# Substitutions in a minibinder against an AIM24 family protein

The target is an AIM24 family protein from the PVC group, and the sequence shown may be one domain of it.

Target sequence: MIRCLPRGICSPSYHLEGEGHQAEILFNAFGEGGELVIDGRSLTVEKQGFLSGSWALVDGGRVMATAGKTSAFTRTIEGEGPSGAFRLNAESVFGRTMLLETRNGTAVISPDHAFTRRASIGGPAADFTTACFAFWLTGMLWRRAAKNSSTAHSHPVG

Starting minibinder: GIKETEITGKITSDDTLEVTKEGKRYRIIAEGENVFTVTNIDSPAPVPEDDLKTLTDVAKILQNGEPVKYPNVSYEATLDGDNVKIIKITEN

All structures and binding effects described here are computed estimates, which only experiments could confirm.

## 1. E66S

Replacing the binder's loop residue E66 with serine leaves predicted affinity essentially unchanged. The substitution removes a negative charge and shortens the side chain, but neither the starting design nor the variant can be placed reliably on the target, so there are no contacts to compare. The starting design remains the running best.

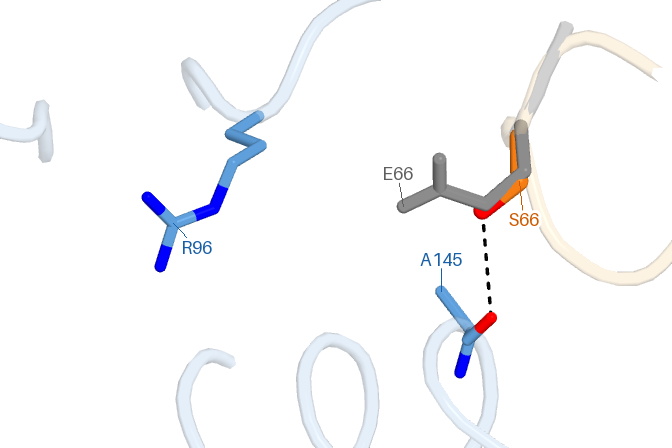
Close-up of E66S with target R96 and A145, showing the old side chain in gray, the new one in orange and the target's residues in blue. Throughout, dashed lines are the polar contacts of just the one model drawn; a bond that most other predictions lack is treated as absent in the text.

## 2. P44L

With P44L, in another binder loop, the variant comes out about level in the prediction. Leucine frees the backbone from proline's ring and offers more hydrophobic surface, yet the binder's position on the target stays uncertain. P44 is retained.

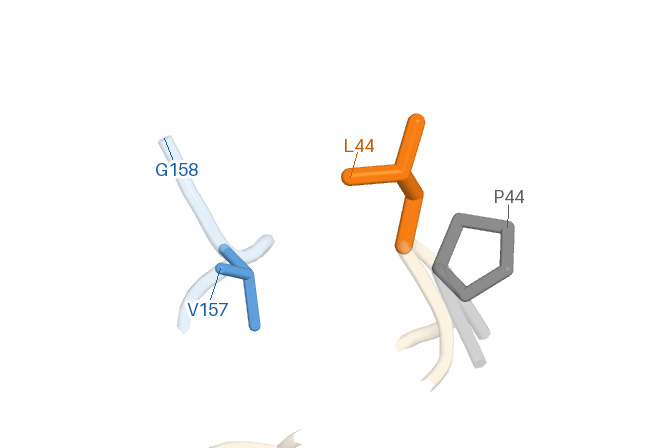
Close-up of P44L with target V157 and G158.

## 3. Q63E

Q63E, in the binder's first helix, makes predicted affinity rise sharply. The design now has a credible placement, in which E63 brushes target K69, A72, F73, T74 and R75.

Glutamate is about the same size as glutamine but is negatively charged, so attraction to target K69 and R75 is a plausible explanation. No salt bridge appears, however, and such light contacts cannot by themselves account for so large a gain. This variant becomes the running best.

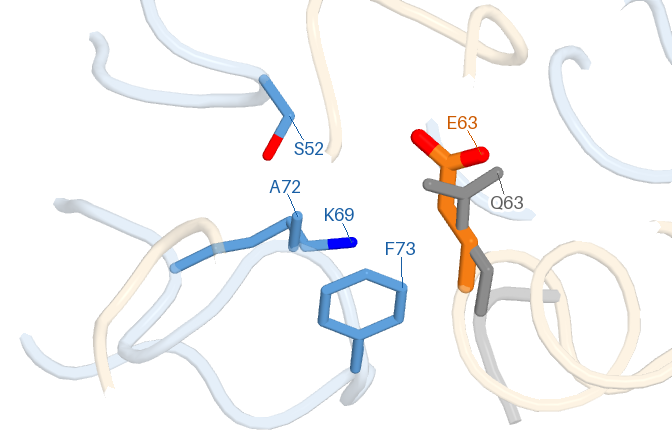
Close-up of Q63E with target S52, K69, A72 and F73.

## 4. E33Q

The variant carrying E33Q, in a binder loop, comes out ahead in the prediction. E33 has mixed surroundings: it rests against target R144 and forms a salt bridge with it, but also lies near the negative charge of target E32. Neutral Q33 gives up the salt bridge while still leaning on R144.

Relief from the repulsion apparently outweighs the lost attraction, a reminder to judge a charge by all its neighbors. E33Q joins Q63E in the running best.

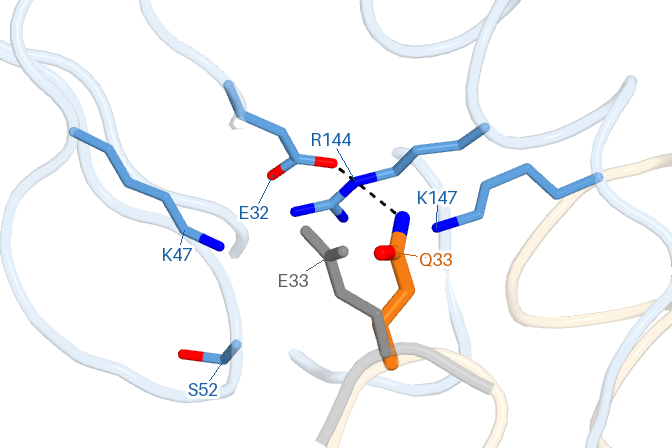
Close-up of E33Q with target E32, K47, S52, R144 and K147.

## 5. N34D

Next door in the same loop, N34D has no appreciable effect on predicted affinity. N34 lies against target S149 and S150, and its backbone hydrogen-bonds to that of target T151. D34 only grazes target N148, and the binder settles differently.

Elsewhere, binder Q33 gains a hydrogen bond to target R144 and binder E66 comes against target A145. These gains may offset the losses. The running best keeps N34.

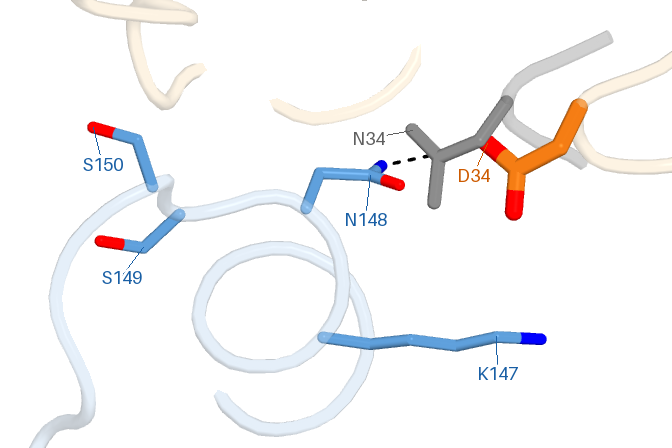
Close-up of N34D with target K147, N148, S149 and S150.

## 6. I28Y

Predicted affinity falls steeply with I28Y, in the binder's third strand. I28 sits against the ring of target F73, whereas Y28 has no consistent partner on the target. The binder moves, and its F36 also leaves F73, touching target A152 instead.

Isoleucine is compact and nonpolar, well suited to lining a pocket for an aromatic ring. The larger, hydroxyl-tipped tyrosine probably cannot fit that space without disturbing its neighbors. I28 stays.

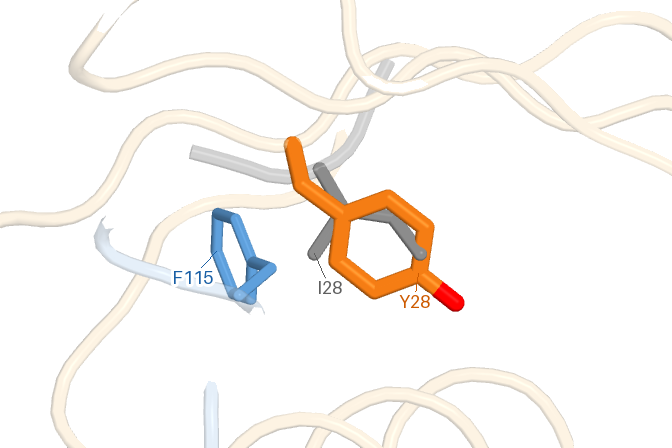
Close-up of I28Y with target F115, the old binder being laid onto the new pose.

## 7. A59W

A59W, in the first helix, puts the variant far behind in the prediction. Both alanine and tryptophan touch target F73, so the damage shows elsewhere: binder F36 loses F73, and binder Q33 loses target R144. A new backbone hydrogen bond between binder G65 and target G95 does not compensate.

Alanine's small methyl group likely leaves room for F73 to reach other binder side chains, room that tryptophan would take up. A59 is kept.

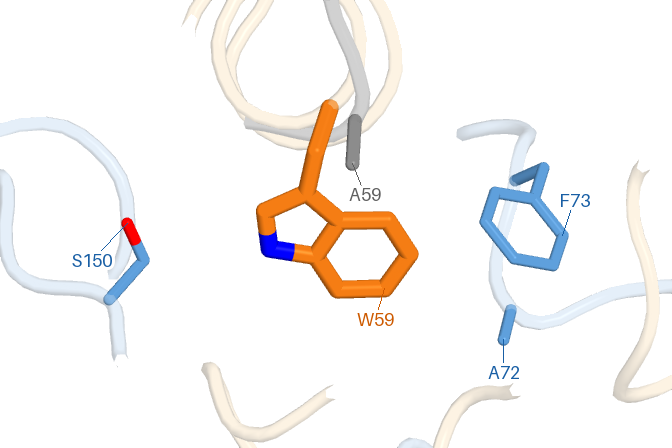
Close-up of A59W with target A72, F73 and S150.

## 8. N64Y

When N64 of the same helix becomes tyrosine, predicted affinity falls. Asparagine rests on target A145, while tyrosine spreads across R144, A145 and N148 of that target helix. Binder G65 again gains a backbone hydrogen bond to target G95.

The contacts do not explain the decline, since the variant touches more of the target. A bulky ring may simply suit this largely polar surface less well than a small amide. The running best is unchanged.

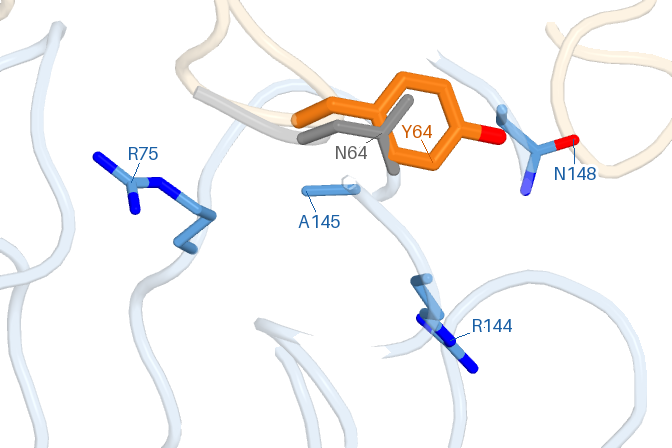
Close-up of N64Y with target R75, R144, A145 and N148.

## 9. A77Q

The substitution A77Q, in the binder's fifth strand, brings a large fall in predicted affinity. Glutamine meets target V93 and F94 just as alanine does. The variant even adds hydrogen bonds, from binder Q33 to target R144 and from the backbone of binder V38 to target S154.

Side-chain chemistry offers a better clue than these contacts. V93 and F94 are hydrophobic, so an amide pressed against them would probably shed water without finding replacement hydrogen bonds. Alanine pays no such cost and is retained.

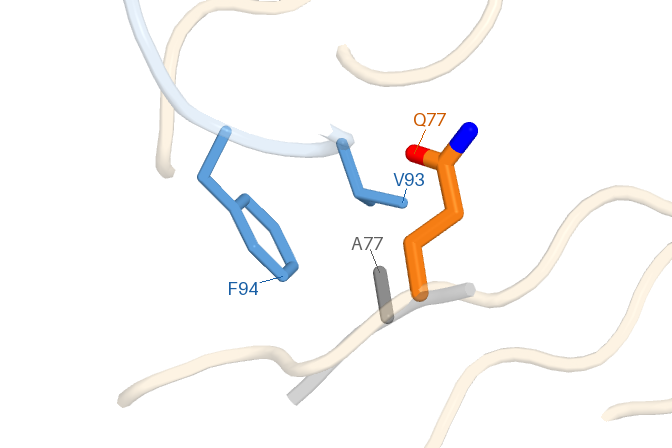
Close-up of A77Q with target V93 and F94.

## 10. L17Y

With L17Y, in the second strand, the variant comes out well behind in the prediction. L17 is another binder residue in contact with target F73, and once it becomes tyrosine the binder can no longer be placed reliably.

As at positions 28 and 59, a larger aromatic replacement fares badly, suggesting that the space around F73 is already snug. L17 remains.

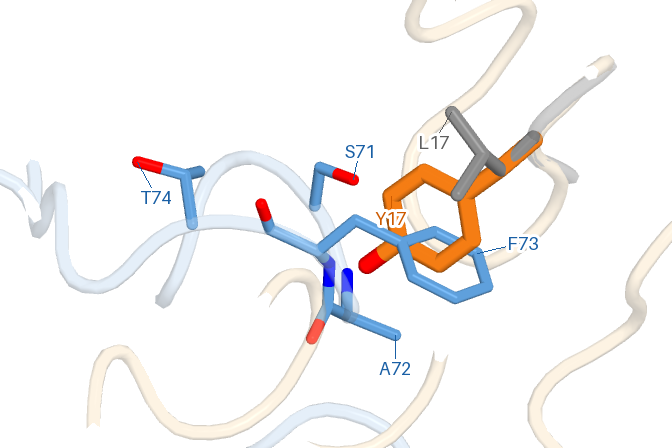
Close-up of L17Y with target S71, A72, F73 and T74, the variant being laid onto the earlier design's pose.

## 11. E66S

E66S, now made in a binder carrying E63 and Q33, raises predicted affinity greatly. E66 only skims target F94 and A145. S66 nestles against target A145, N148 and S149 and hydrogen-bonds to the backbone of N148.

The binder repositions as well. Its E63 gains a hydrogen bond to target S52, its S13 backbone bonds to target S71, and its Y70 reaches target A152, while Q33 leaves target R144.

A short side chain with a hydroxyl probably lets this loop draw close to the target helix. The same substitution made no difference in variant 1, perhaps because there was no settled interface to improve. E66S is carried into the running best.

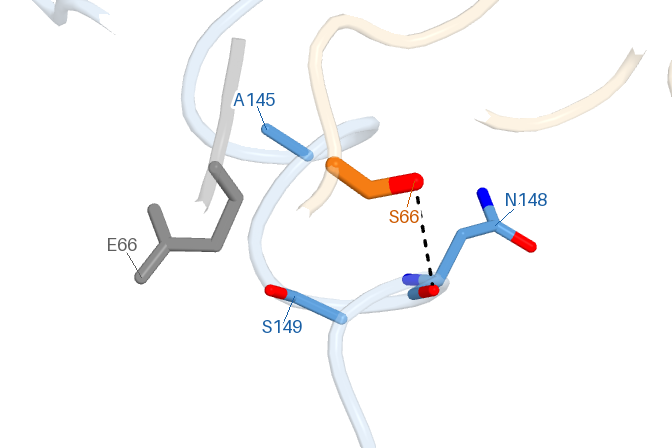
Close-up of E66S with target A145, N148 and S149.

## 12. E63Q

Returning position 63 to glutamine with E63Q makes predicted affinity fall sharply. In the running best, E63 hydrogen-bonds to target S52, bonds through its backbone to target K69 and lies against target A72. Q63 has only glancing contact with target K69, A72, F73, T74 and R75.

As the binder moves, the hydrogen bonds from its S13 to target S71 and its Q33 to target E32 disappear. Binder S66 slips off target N148, though it gains a bond to the backbone of target A145.

Together with variant 3, this points to the carboxylate, a strong hydrogen-bond acceptor that also suits the positive residues nearby. E63 stays.

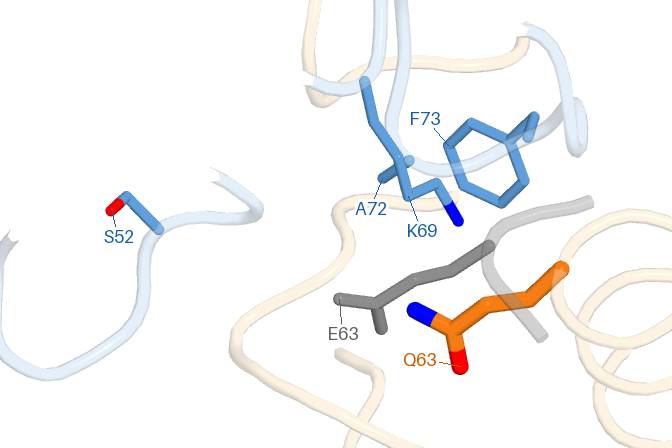
Close-up of E63Q with target S52, K69, A72 and F73.

## 13. I61L

I61L, in the first helix, comes out ahead in the prediction. Both side chains lie against target F94, and they differ in branching rather than size.

Binder S66 trades its packing against target N148 for a hydrogen bond from its own backbone to that residue, and also bonds to the backbone of target A145. Binder K69 reaches target S149, while the backbones of binder S13 and D14 lose their bonds to target S71.

Leucine generally suits a helix better than isoleucine and may seat the following loop more comfortably, but this mixed exchange of contacts leaves the cause uncertain. The variant becomes the running best.

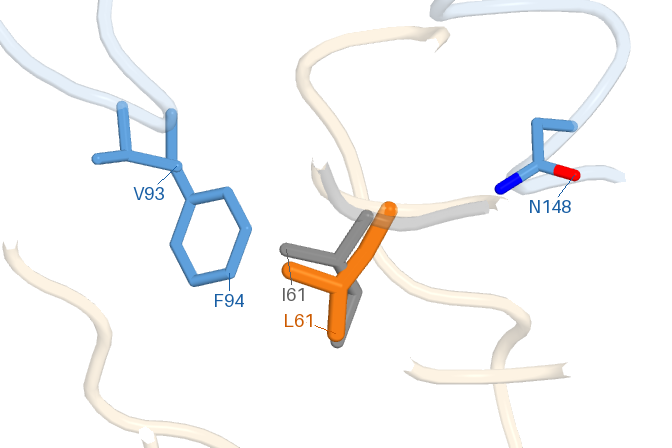
Close-up of I61L with target V93, F94 and N148.

## 14. Y75R

Predicted affinity drops a long way with Y75R, in the binder's fifth strand. The tyrosine rests against target F94, which the arginine scarcely reaches. The binder changes position: its S66 loses its hold on target A145 and N148 and meets F94 instead. New contacts from binder L61 to target V93 and the binder D14 backbone to target S71 do not make up the loss.

A flat aromatic ring seems a better partner for F94 than a flexible, charged chain, and may also keep the S66 loop aligned. Y75 is retained.

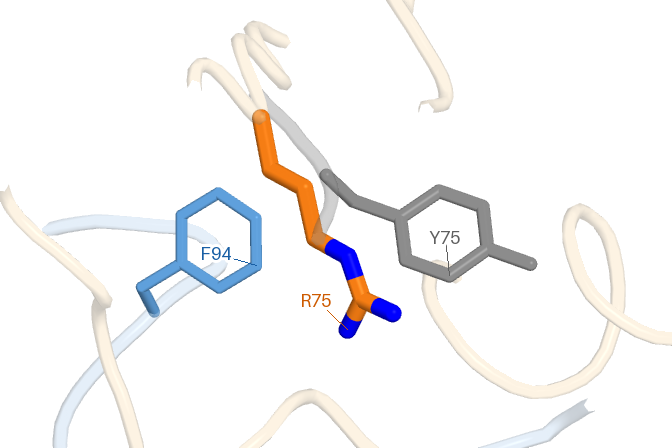
Close-up of Y75R with target F94, the old binder being laid onto the new pose.

## 15. S66E

Restoring the loop's glutamate with S66E leaves the variant far behind in the prediction. E66 keeps the bond from its backbone to target N148 and touches target S149, but loses serine's close contact and hydrogen bond with target A145. Binder Q33 gives up its bond to target E32 and returns to R144, while the binder E63 backbone lets go of target K69.

This agrees with variant 11. Serine's hydroxyl can donate a hydrogen bond to a backbone carbonyl, which charged glutamate cannot, and its small size probably helps too. S66 stays.

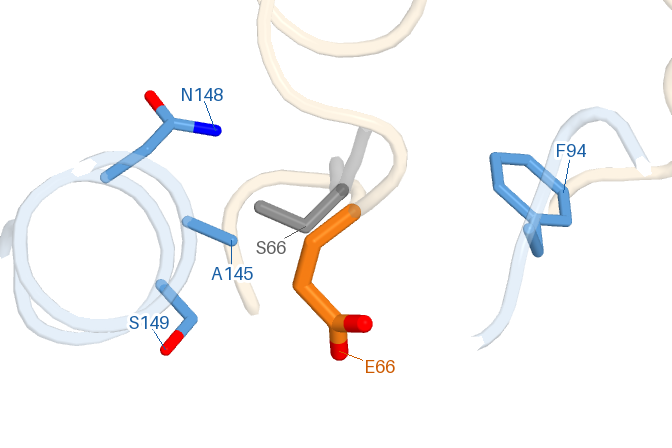
Close-up of S66E with target F94, A145, N148 and S149.

## 16. G65W

G65W, in the same loop, causes a large fall in predicted affinity. G65 lightly touches target R75, V93, F94 and A145, whereas W65 finds no lasting contact. The binder is displaced, separating its A59 from target F73 and its N64 from target N148, and breaking the S66 bond to the backbone of target A145.

Glycine's light contacts probably reflect a tight space rather than a vacancy, and its flexible backbone may help the chain turn out of the helix. G65 is kept.

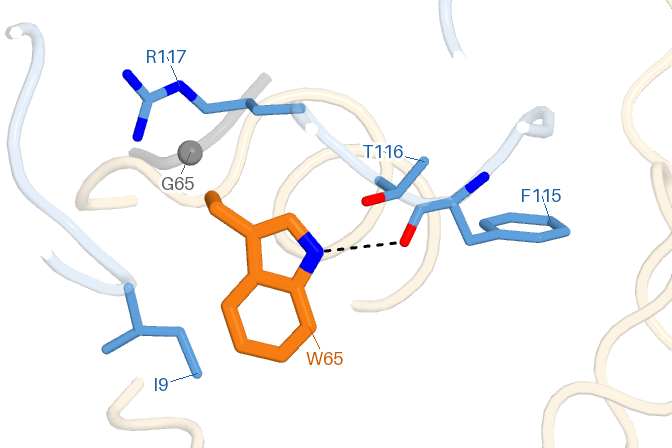
Close-up of G65W with target I9, F115, T116 and R117, the old binder being laid onto the new pose.

## The resulting design

The best design overall is variant 13, which carries E33Q, I61L, Q63E and E66S. It comes out far ahead of the start in the prediction, and its interface is modelled with confidence.

Final minibinder: GIKETEITGKITSDDTLEVTKEGKRYRIIAEGQNVFTVTNIDSPAPVPEDDLKTLTDVAKLLENGSPVKYPNVSYEATLDGDNVKIIKITEN

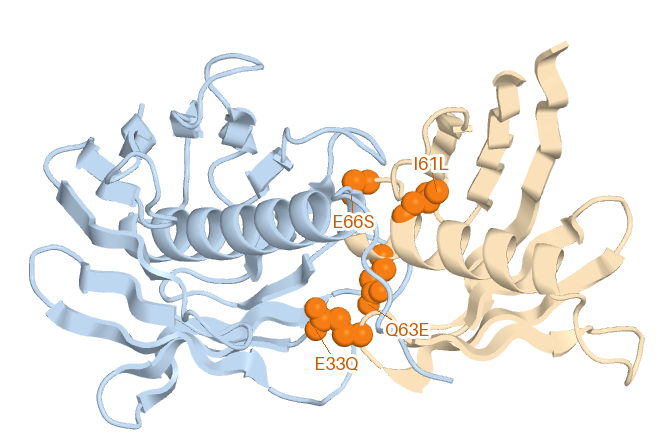
The whole final complex, with the target in pale blue, the binder in pale orange and the side chains that differ from the start as orange spheres.

## What this target wants from a binder

The predictions favor close hydrophobic packing around two phenylalanines in the target's loops. Target F73 is surrounded by binder I11, L17, I28, F36, A59 and L62, with binder L79 against neighboring T74. Target F94 meets binder L61, P67, Y75 and A77, the last also touching V93. Of the positions varied, 17 and 28 do best with aliphatic side chains, 59 and 77 with alanine, 61 with leucine and 75 with its aromatic ring.

Around these patches, the predictions favor well-matched polar groups. Glutamate at binder position 63 bonds to target S52 and, through its backbone, to target K69. Neutral glutamine at 33 bonds to target E32 and K47. Asparagine at 64, glycine at 65 and serine at 66 let the binder lie close to the target helix around A145 and N148.

The computed results argue against larger aromatic residues at binder positions 17, 28, 59, 64 and 65, against glutamine at 77 or arginine at 75 beside target F94, and against negative charge at 33 or 66. They also discourage removing the charge at 63, or assuming that extra contacts alone will raise predicted affinity.